# Editing a minibinder against a Salibacter DinB family protein

The target was a DinB family protein from Salibacter, possibly a single domain of it.

Target sequence: MVTAVNKKVEICSMKMDRAILLNELAQQTRNVIGDVKEFKLMEDEKLNFKENPDSWSVLECIAHLVKFGELYIREFEKSISKADDAPGSDQFKSGFFGDLFAKKMQPGETKMKAPKSMQPAESNVNRDVLDKFLVQQEKWLSLIDAARSKDLNKIKVRLSIAQFVKFKLGDMFRVIVNHNRRHVEQGKRALNAA

Its site combined helical residues, including Phe68, Tyr72, Phe96, Phe97, Phe101, Lys104, Met105 and His179, with loops carrying Met112, Lys113, Ile161 and Phe164.

Starting 83-residue minibinder: GQSPEESKKFLKALIQAYRTREMGWDQNFYLDILLDIAEKVKDKEVKKQYLKEAKKTIDEIEEDGEGDEEYDKLKKRYERLAK

Folding the sequences together gives this model.
């Protein structure tokens, strides 16, 4: 029946081979690197174009991601460096809230606007955020590689600096990589509207 | 799937993360998360707590004059869940 099929699909989607997950995350990060390298070929006017005052330009999308990377690379480094080289199960099993967040970060799920207090009045972002972002993506690739010897289910990474909300390492990687994908795709849509 | 206790703790953490602005979530994104969880939670009291925070967020969006087409869909979703 439809209900039973939906339950089975949900249960299966919460489990994944750990090596396949890490390989997919690395490939998605490499794809994002490629997209941002294409952004570097474009003129500043196009990169700072805003369709309307509450939308983001490409450079605003990337600047937002750079701020996240400055925070979360450090959190991952702390959690991974303290952990034993013991990968545990060959299966990653998502946590309930971690899976919910990771899925919400996927491209095209919901539109995200900068909070009013954090929106620039005009897009005047320096293009050097593109290089800063690319440096961060190489760090993410390095962290994904380091995680191949780590327990994606047991290790926890803090989601919020102000709270002790933690997700499984595997889910936090999904959140970060999906968040990067989401805003790079948002930036591509802004370029298409220019 | 989570216990009522875990879902209450998570709501507290969501409120804190949103109110400190450290996550950079806009109002529609926050509202969408609250409604997704409210829809999936089985415990009636936990659902009411998530919907209460969703209502507070709706009131803030309307007070700020920030409603848009995506917000209209979210508000209708709230109204269905709050019945």
């Amino acid at each position: 029946m439809v209900t039973a099929v939906n339950k089975k699909v949900e249960i299966c989607s919460m489990k994944m081979d750990r090596a396949i997950l890490l390989n997919e995350l690395a490939q998605q990060t490499r794809n994002v690197i490629g997209d941002v390298k294409e952004f570097k070929l474009m003129e500043d006017e196009k990169l700072n174009f805003k369709e309307n005052p509450d939308s983001w330009s490409v450079l605003e999308c990337i600047a937002h991601l750079v701020k996240f990377g400055e925070l979360y690379i450090r959190e991952f480094e702390k959690s991974i460096s303290k952990a034993d080289d013991a990968p545990g199960s060959d299966q990653f099993k998502s946590g309930f809230f971690g899976d919910l967040f990771a899925k919400k970060m996927q491209p095209g799920e919901t539109k995200m606007k900068a909070p009013k207090s954090m929106q620039p009045a005009e897009s005047n972002v320096n293009r050097d955020v593109l290089d800063k972002f690319l440096v961060q993506q190489e760090k993410w690739l390095s962290l994904i590689d380091a995680a191949r010897s780590k327990d994606l289910n047991k290790i926890k990474v803090r989601l919020s600096i102000a709270q002790f909300v933690k997700f499984k390492l595997g889910d936090m990687f999904r959140v970060i990589v999906n968040h990067n994908r989401r805003h790079v795709e948002q930036g591509k849509r802004a370029l298409n509207a220019a | 799937g989570q216990s009522p206790e875990e879902s209450k703790k998570f709501l507290k953490a969501l409120i804190q993360a949103y109110r400190t602005r450290e996550m950079g979530w806009d109002q529609n994104f926050y509202l969408d998360i609250l409604l997704d969880i409210a829809e999936k939670v089985k415990d009636k009291e936990v659902k009411k707590q998530y919907l209460k925070e969703a209502k507070k967020t709706i009131d803030e969006i309307e007070e700020d004059g920030e409603g848009d087409e995506e917000y209209d869909k979210l508000k209708k979703r709230y109204e269905r869940l709050a019945k």

All structures and outcomes here were computed, not measured. Each candidate was built from and compared with the baseline, the best design up to that point. Edits always refer to binder residues.

## p.Ile37Phe

The edit p.Ile37Phe was predicted to be neutral and was not kept. In the binder's second helix, the ring met the same target residues as isoleucine had, Phe97 and Leu100, so the extra bulk found no new partner.

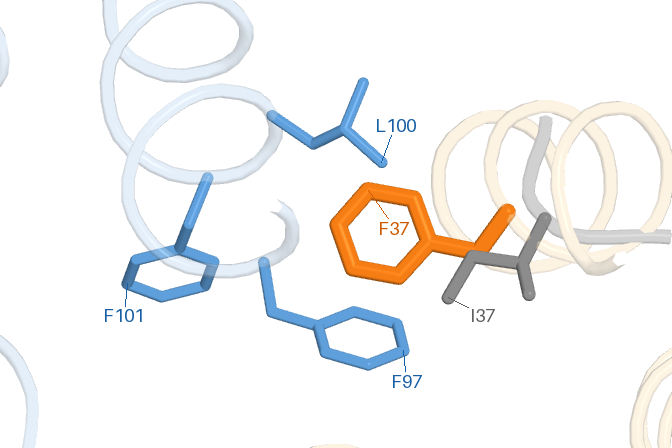
p.Ile37Phe with target Phe97, Leu100 and Phe101, showing the old side chain in gray, the new in orange and target residues in blue. The close-ups each come from a single predicted structure, whose polar contacts are dashed; the text counts only contacts that most of the models share.

## p.Met23Phe

With p.Met23Phe, predicted binding improved, giving a new baseline. Methionine in this binder loop had touched target Phe68 and Tyr72. Phenylalanine lay against Phe68, Phe101, Met105 and His179, while its backbone hydrogen-bonded to His179 and His183. A rigid ring probably filled this largely aromatic pocket better and positioned the loop for those bonds.

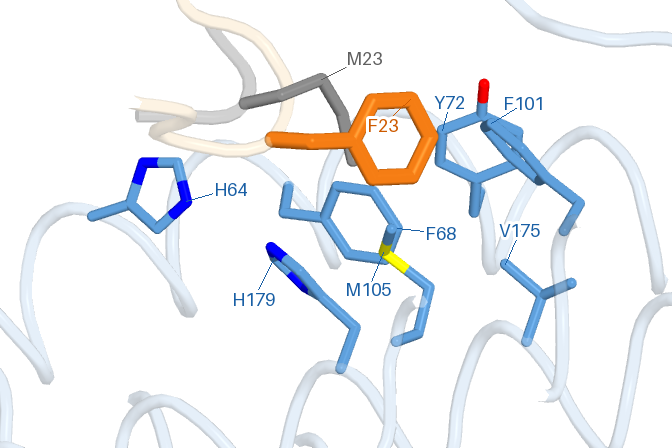
p.Met23Phe with target Phe68, Phe101, Met105 and His179, the old binder overlaid on the new pose.

## p.Glu6Ser/p.Phe10Gln/p.Ala17Leu

The first-helix edits p.Glu6Ser/p.Phe10Gln/p.Ala17Leu left predicted binding about unchanged and were dropped. Binder residue 6 lost target Phe97, and residue 10 kept Phe97 but gave up Phe101 and Phe167. Leu17 reached target Phe101, whereas alanine had only grazed Ile161, so losses and gains may have cancelled.

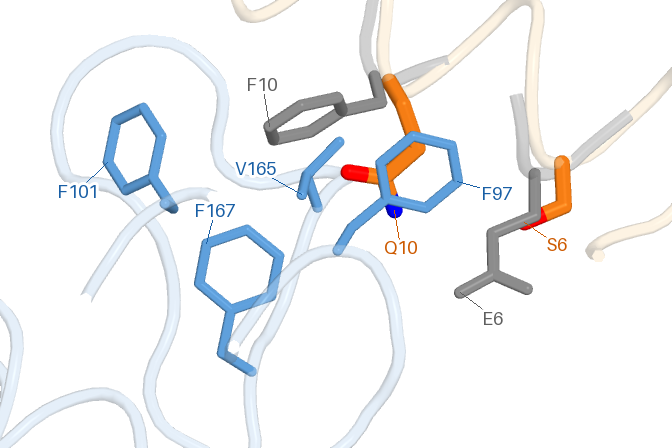
p.Glu6Ser/p.Phe10Gln with target Phe97, Phe101 and Phe167.

## p.Gln2Leu/p.Tyr18Leu/p.Phe29Asp

Together, p.Gln2Leu/p.Tyr18Leu/p.Phe29Asp were expected to reduce affinity, and the baseline stood. Binder residue 2 lost target Phe96, while residue 18 still met Met118. In the second helix, Asp29 exchanged the ring's contacts with target Lys104, Met105, Met112 and Arg182 for salt bridges to Lys111 and Arg182. Exposed salt bridges often repay little, but no single edit could be blamed.

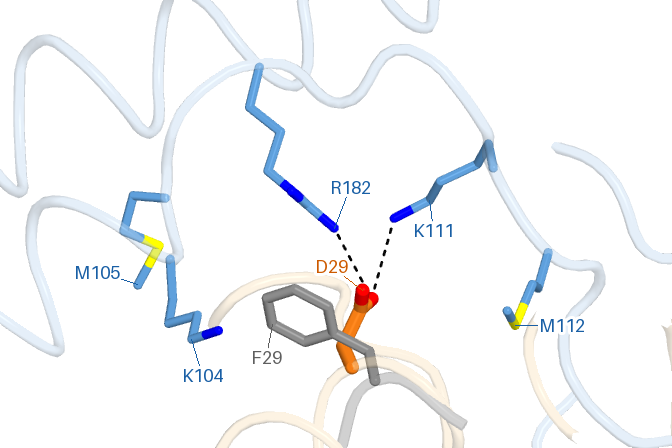
p.Phe29Asp with target Lys104, Met105, Lys111, Met112 and Arg182.

## p.Gln2Tyr/p.Pro4Ser/p.Phe23Met

The candidate p.Gln2Tyr/p.Pro4Ser/p.Phe23Met was predicted to be deleterious and was discarded. Binder Tyr2 retained target Phe96 but not Phe97, and position 4 had no lasting contact in either form. Met23 held only target Phe68, without the backbone hydrogen bonds. Undoing the earlier gain plausibly contributed, though the edits were not separated.

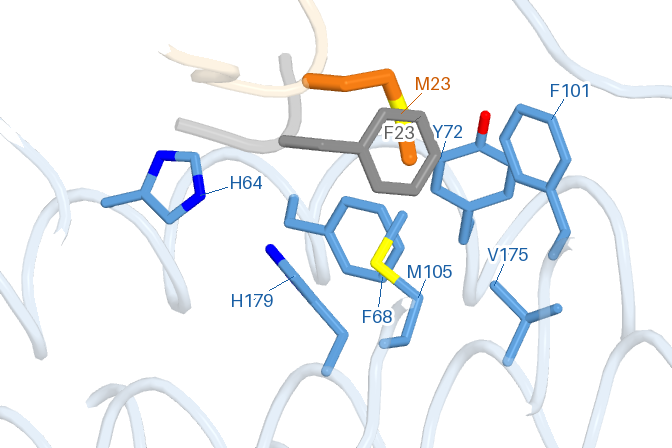
p.Phe23Met with target Phe68, Phe101, Met105 and His179.

## p.Arg19Lys/p.Trp25Phe/p.Asp36Ser

For p.Arg19Lys/p.Trp25Phe/p.Asp36Ser, predicted binding was essentially unchanged, as was the baseline. Binder Lys19 merely brushed target Met118, where arginine had made no stable contact. The smaller ring at loop position 25 still covered target Phe101 and Met105, and Ser36 replaced a salt bridge to target Lys104 with a hydrogen bond.

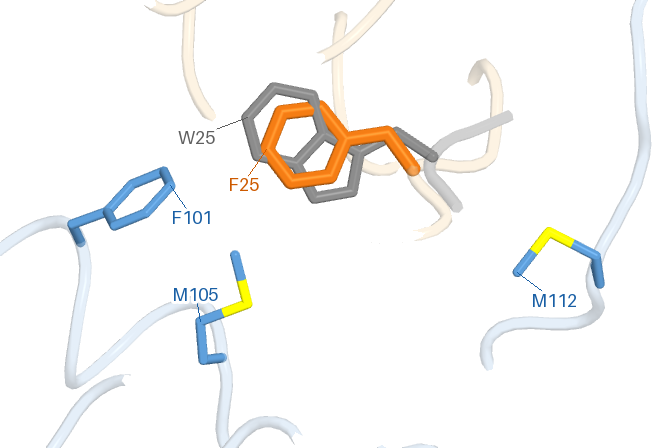
p.Trp25Phe with target Phe101, Met105 and Met112.

## p.Gln2Phe

On its own, p.Gln2Phe was predicted to destabilize the complex and was set aside. Near the binder's N-terminus, the ring touched target Phe96 and Phe97, as glutamine had. However, binder Glu6 and Ser7 lost Phe97, as in the candidates carrying leucine or tyrosine here. A bulky hydrophobic residue may have disturbed how the first helix sat.

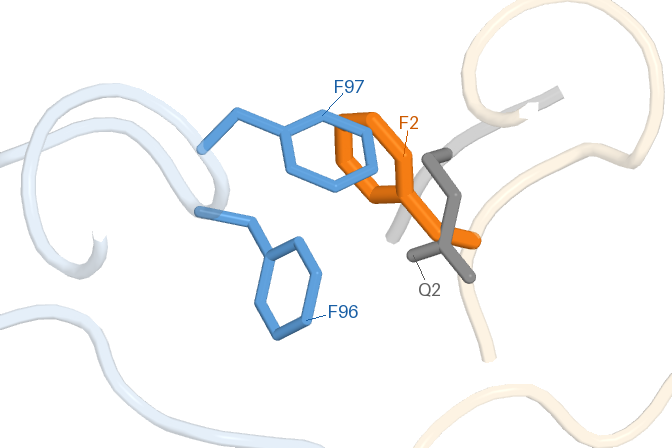
p.Gln2Phe with target Phe96 and Phe97.

## p.Leu14Phe

The edit p.Leu14Phe was expected to reduce affinity and was rejected. This first-helix position still met target Phe101, but the binder shifted, and its Glu6 and Ser7 left target Phe97 while Lys9 left Phe164. The ring was probably too large for the space leucine had occupied.

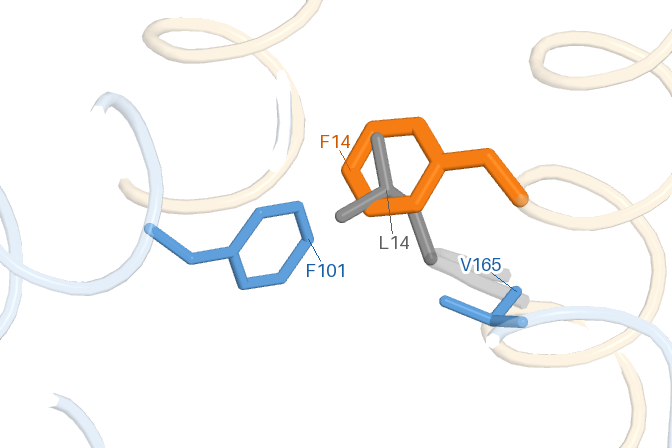
p.Leu14Phe with target Phe101 and Val165.

## p.Ala17Glu

Predicted binding fell with p.Ala17Glu, so alanine stayed. It had lightly touched target Ile161, whereas glutamate found no consistent partner. Binder Glu22 also lost target Phe68 and its hydrogen bond to Tyr72. An unpaired charge beside nonpolar surface may have been costly.

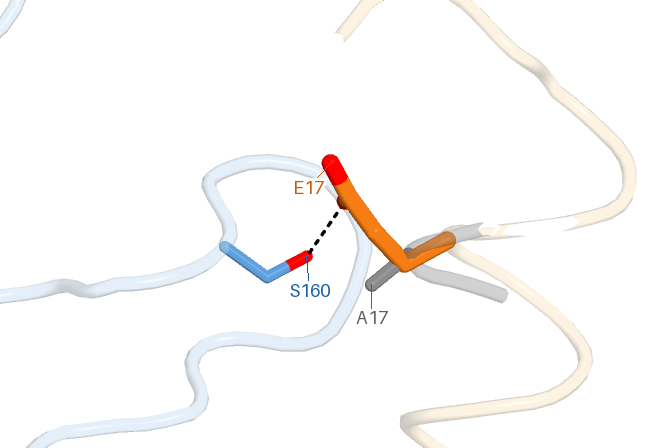
p.Ala17Glu with target Ser160, the old binder overlaid on the new pose.

## p.Gln16Leu

The edit p.Gln16Leu was expected to enhance affinity and joined the baseline. Glutamine in the first helix had hydrogen-bonded to the backbone of target Ile161; leucine instead rested against Phe164. Covering that hydrophobic loop residue was apparently worth more than a hydrogen bond for which water could compete.

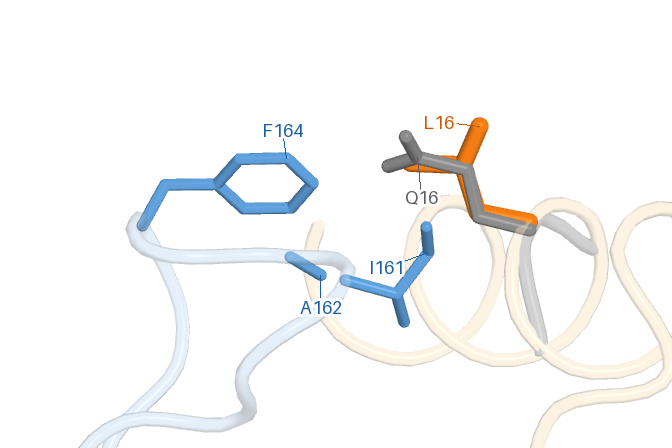
p.Gln16Leu with target Ile161, Ala162 and Phe164.

## p.Phe10Val/p.Phe23Tyr/p.Asp26Phe

The combination p.Phe10Val/p.Phe23Tyr/p.Asp26Phe was predicted to destabilize the complex and went no further. Binder Val10 fell short of target Phe167. Tyr23 kept target Phe68 but traded Phe101, Met105 and His179 for Leu71, its backbone now bonding to His64. Binder Phe26 spread onto target Trp56, Ala114 and Pro115 but lost aspartate's hydrogen bond to the Lys113 backbone. The altered seating of residue 23 was one plausible cause.

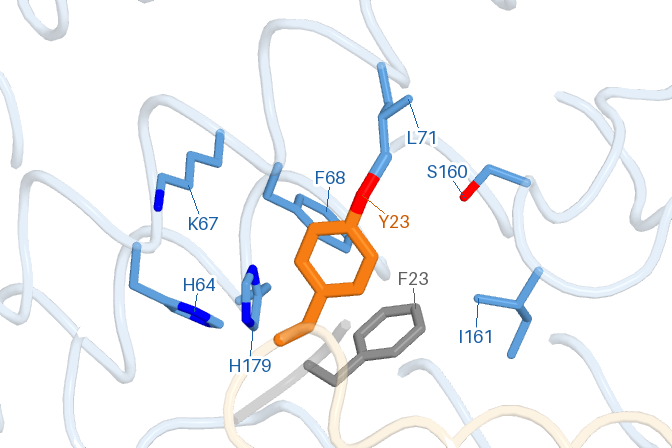
p.Phe23Tyr with target His64, Phe68, Leu71 and His179.

## p.Gln2Glu

The edit p.Gln2Glu was predicted to be neutral and was not adopted. Glutamate, shaped much like glutamine, preserved the contacts with target Phe96 and Phe97. Its charge seemed to matter little at this end of the binder.

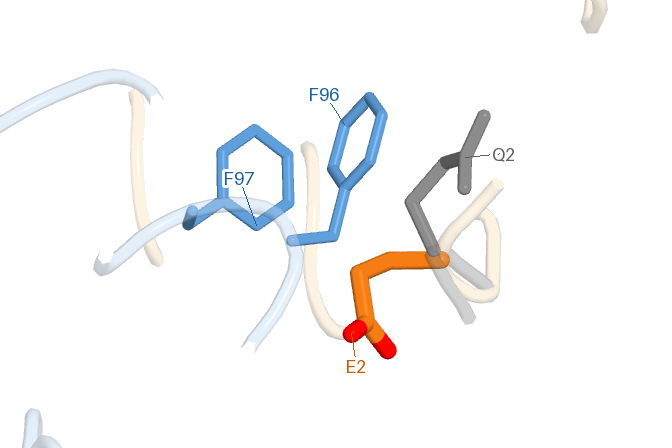
p.Gln2Glu with target Phe96 and Phe97.

## p.Gln2Pro/p.Trp25Met/p.Phe29Leu

The edits p.Gln2Pro/p.Trp25Met/p.Phe29Leu were predicted to be beneficial, and all entered the baseline. Binder Pro2 maintained contact with target Phe96 and Phe97. Met25 kept target Met105 but released Phe101, while Leu29 lost Met112 and only skimmed Lys104, Met105 and Arg182.

Meanwhile, binder Phe23 gained target Tyr72 and Leu159, and binder Ile33 gained Phe101. Smaller neighbours may have let these residues settle more closely, although the credit belonged to the set.

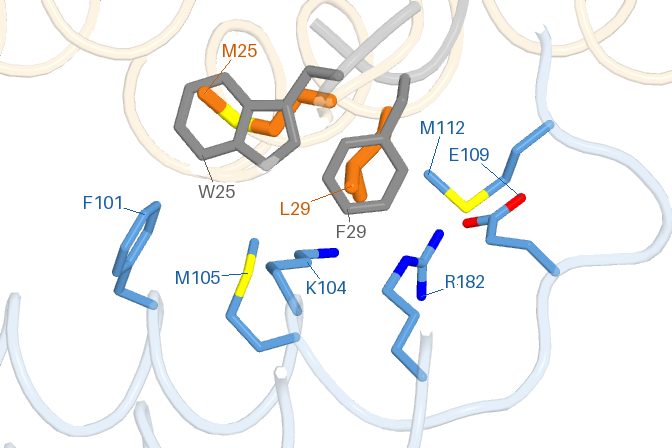
p.Trp25Met/p.Phe29Leu with target Phe101, Lys104, Met105, Met112 and Arg182.

## p.Phe23Asp

With p.Phe23Asp, predicted binding was greatly reduced, and the baseline held. Aspartate abandoned the ring's whole pocket and the backbone bonds to target His179 and His183, instead touching Ile161 and hydrogen-bonding to the Ala162 backbone. The binder moved as well. A short, charged side chain was presumably unable to replace a large nonpolar anchor.

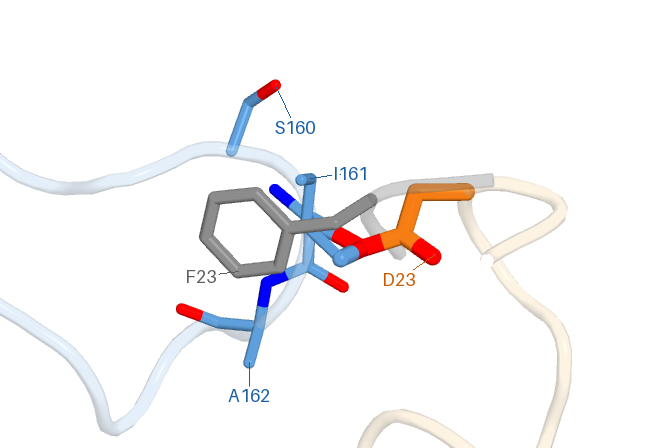
p.Phe23Asp with target Ser160, Ile161 and Ala162, the old binder overlaid on the new pose.

## p.Asp36Ser

Alone, p.Asp36Ser was predicted to be neutral, and aspartate was retained. Serine gave up contact with target Leu100 and swapped the Lys104 salt bridge for a hydrogen bond, while binder Asp32 gained contact with that lysine. A polar partner appeared sufficient at this second-helix position.

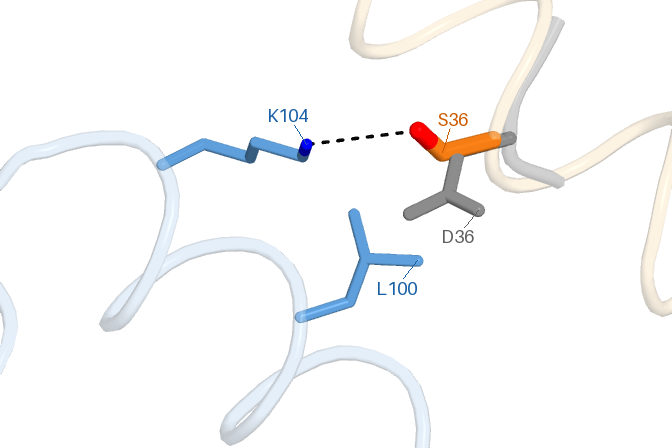
p.Asp36Ser with target Leu100 and Lys104.

## p.Phe23His

The edit p.Phe23His was expected to reduce affinity, so phenylalanine remained. Histidine still met target Phe68, Phe101 and Met105 but lost side-chain contact with Tyr72, Leu159 and His179. Its backbone bonded to His179 and Arg182 rather than His179 and His183. The smaller, more polar ring probably filled the pocket less well.

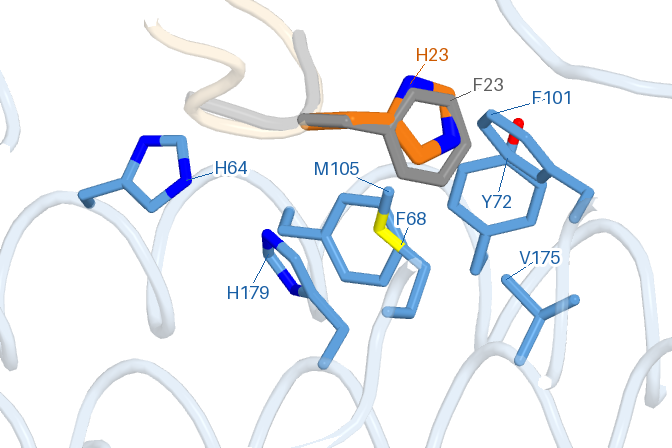
p.Phe23His with target Phe68, Tyr72, Phe101, Met105 and His179.

## The resulting design

The best design carried p.Gln2Pro/p.Gln16Leu/p.Met23Phe/p.Trp25Met/p.Phe29Leu. Its predicted binding was greatly improved over the start, and its interface was modelled with confidence.

Final sequence: GPSPEESKKFLKALILAYRTREFGMDQNLYLDILLDIAEKVKDKEVKKQYLKEAKKTIDEIEEDGEGDEEYDKLKKRYERLAK

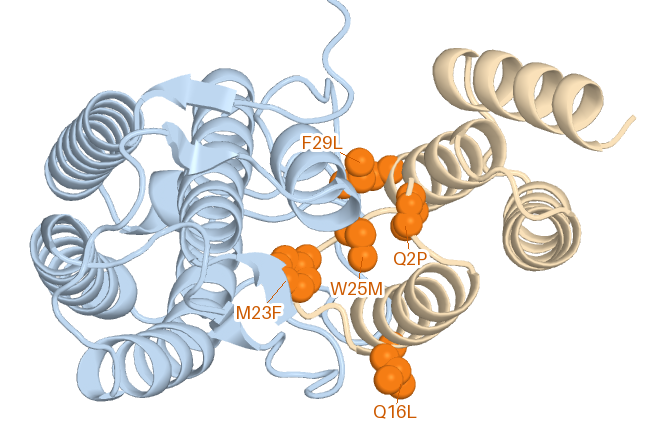
The final complex, with the target in pale blue, the binder in pale orange and side chains changed from the start as orange spheres.

## What this target wants from a binder

Above all, the predictions favored phenylalanine at binder position 23, set among target Phe68, Tyr72, Phe101, Met105, Leu159 and His179, with its backbone bonded to His179 and His183. Methionine, histidine and especially aspartate fared worse, as did a combination containing tyrosine.

They also favored leucine at binder position 16, against target Phe164, and the combination of Pro2 with the trimmer Met25 and Leu29. Binder Phe10, Ile33 and Ile37 covered the target's hydrophobic stretch around Phe97 and Phe101, though enlarging residue 37 brought no predicted gain. Binder Asp32 and Asp36 paired with target Lys104, and serine served about equally at 36.

The predictions argued against phenylalanine at binder positions 2 and 14 and glutamate at 17. Overall, they favored nonpolar side chains sized to the available space, since added bulk or a new salt bridge did not ensure a better design.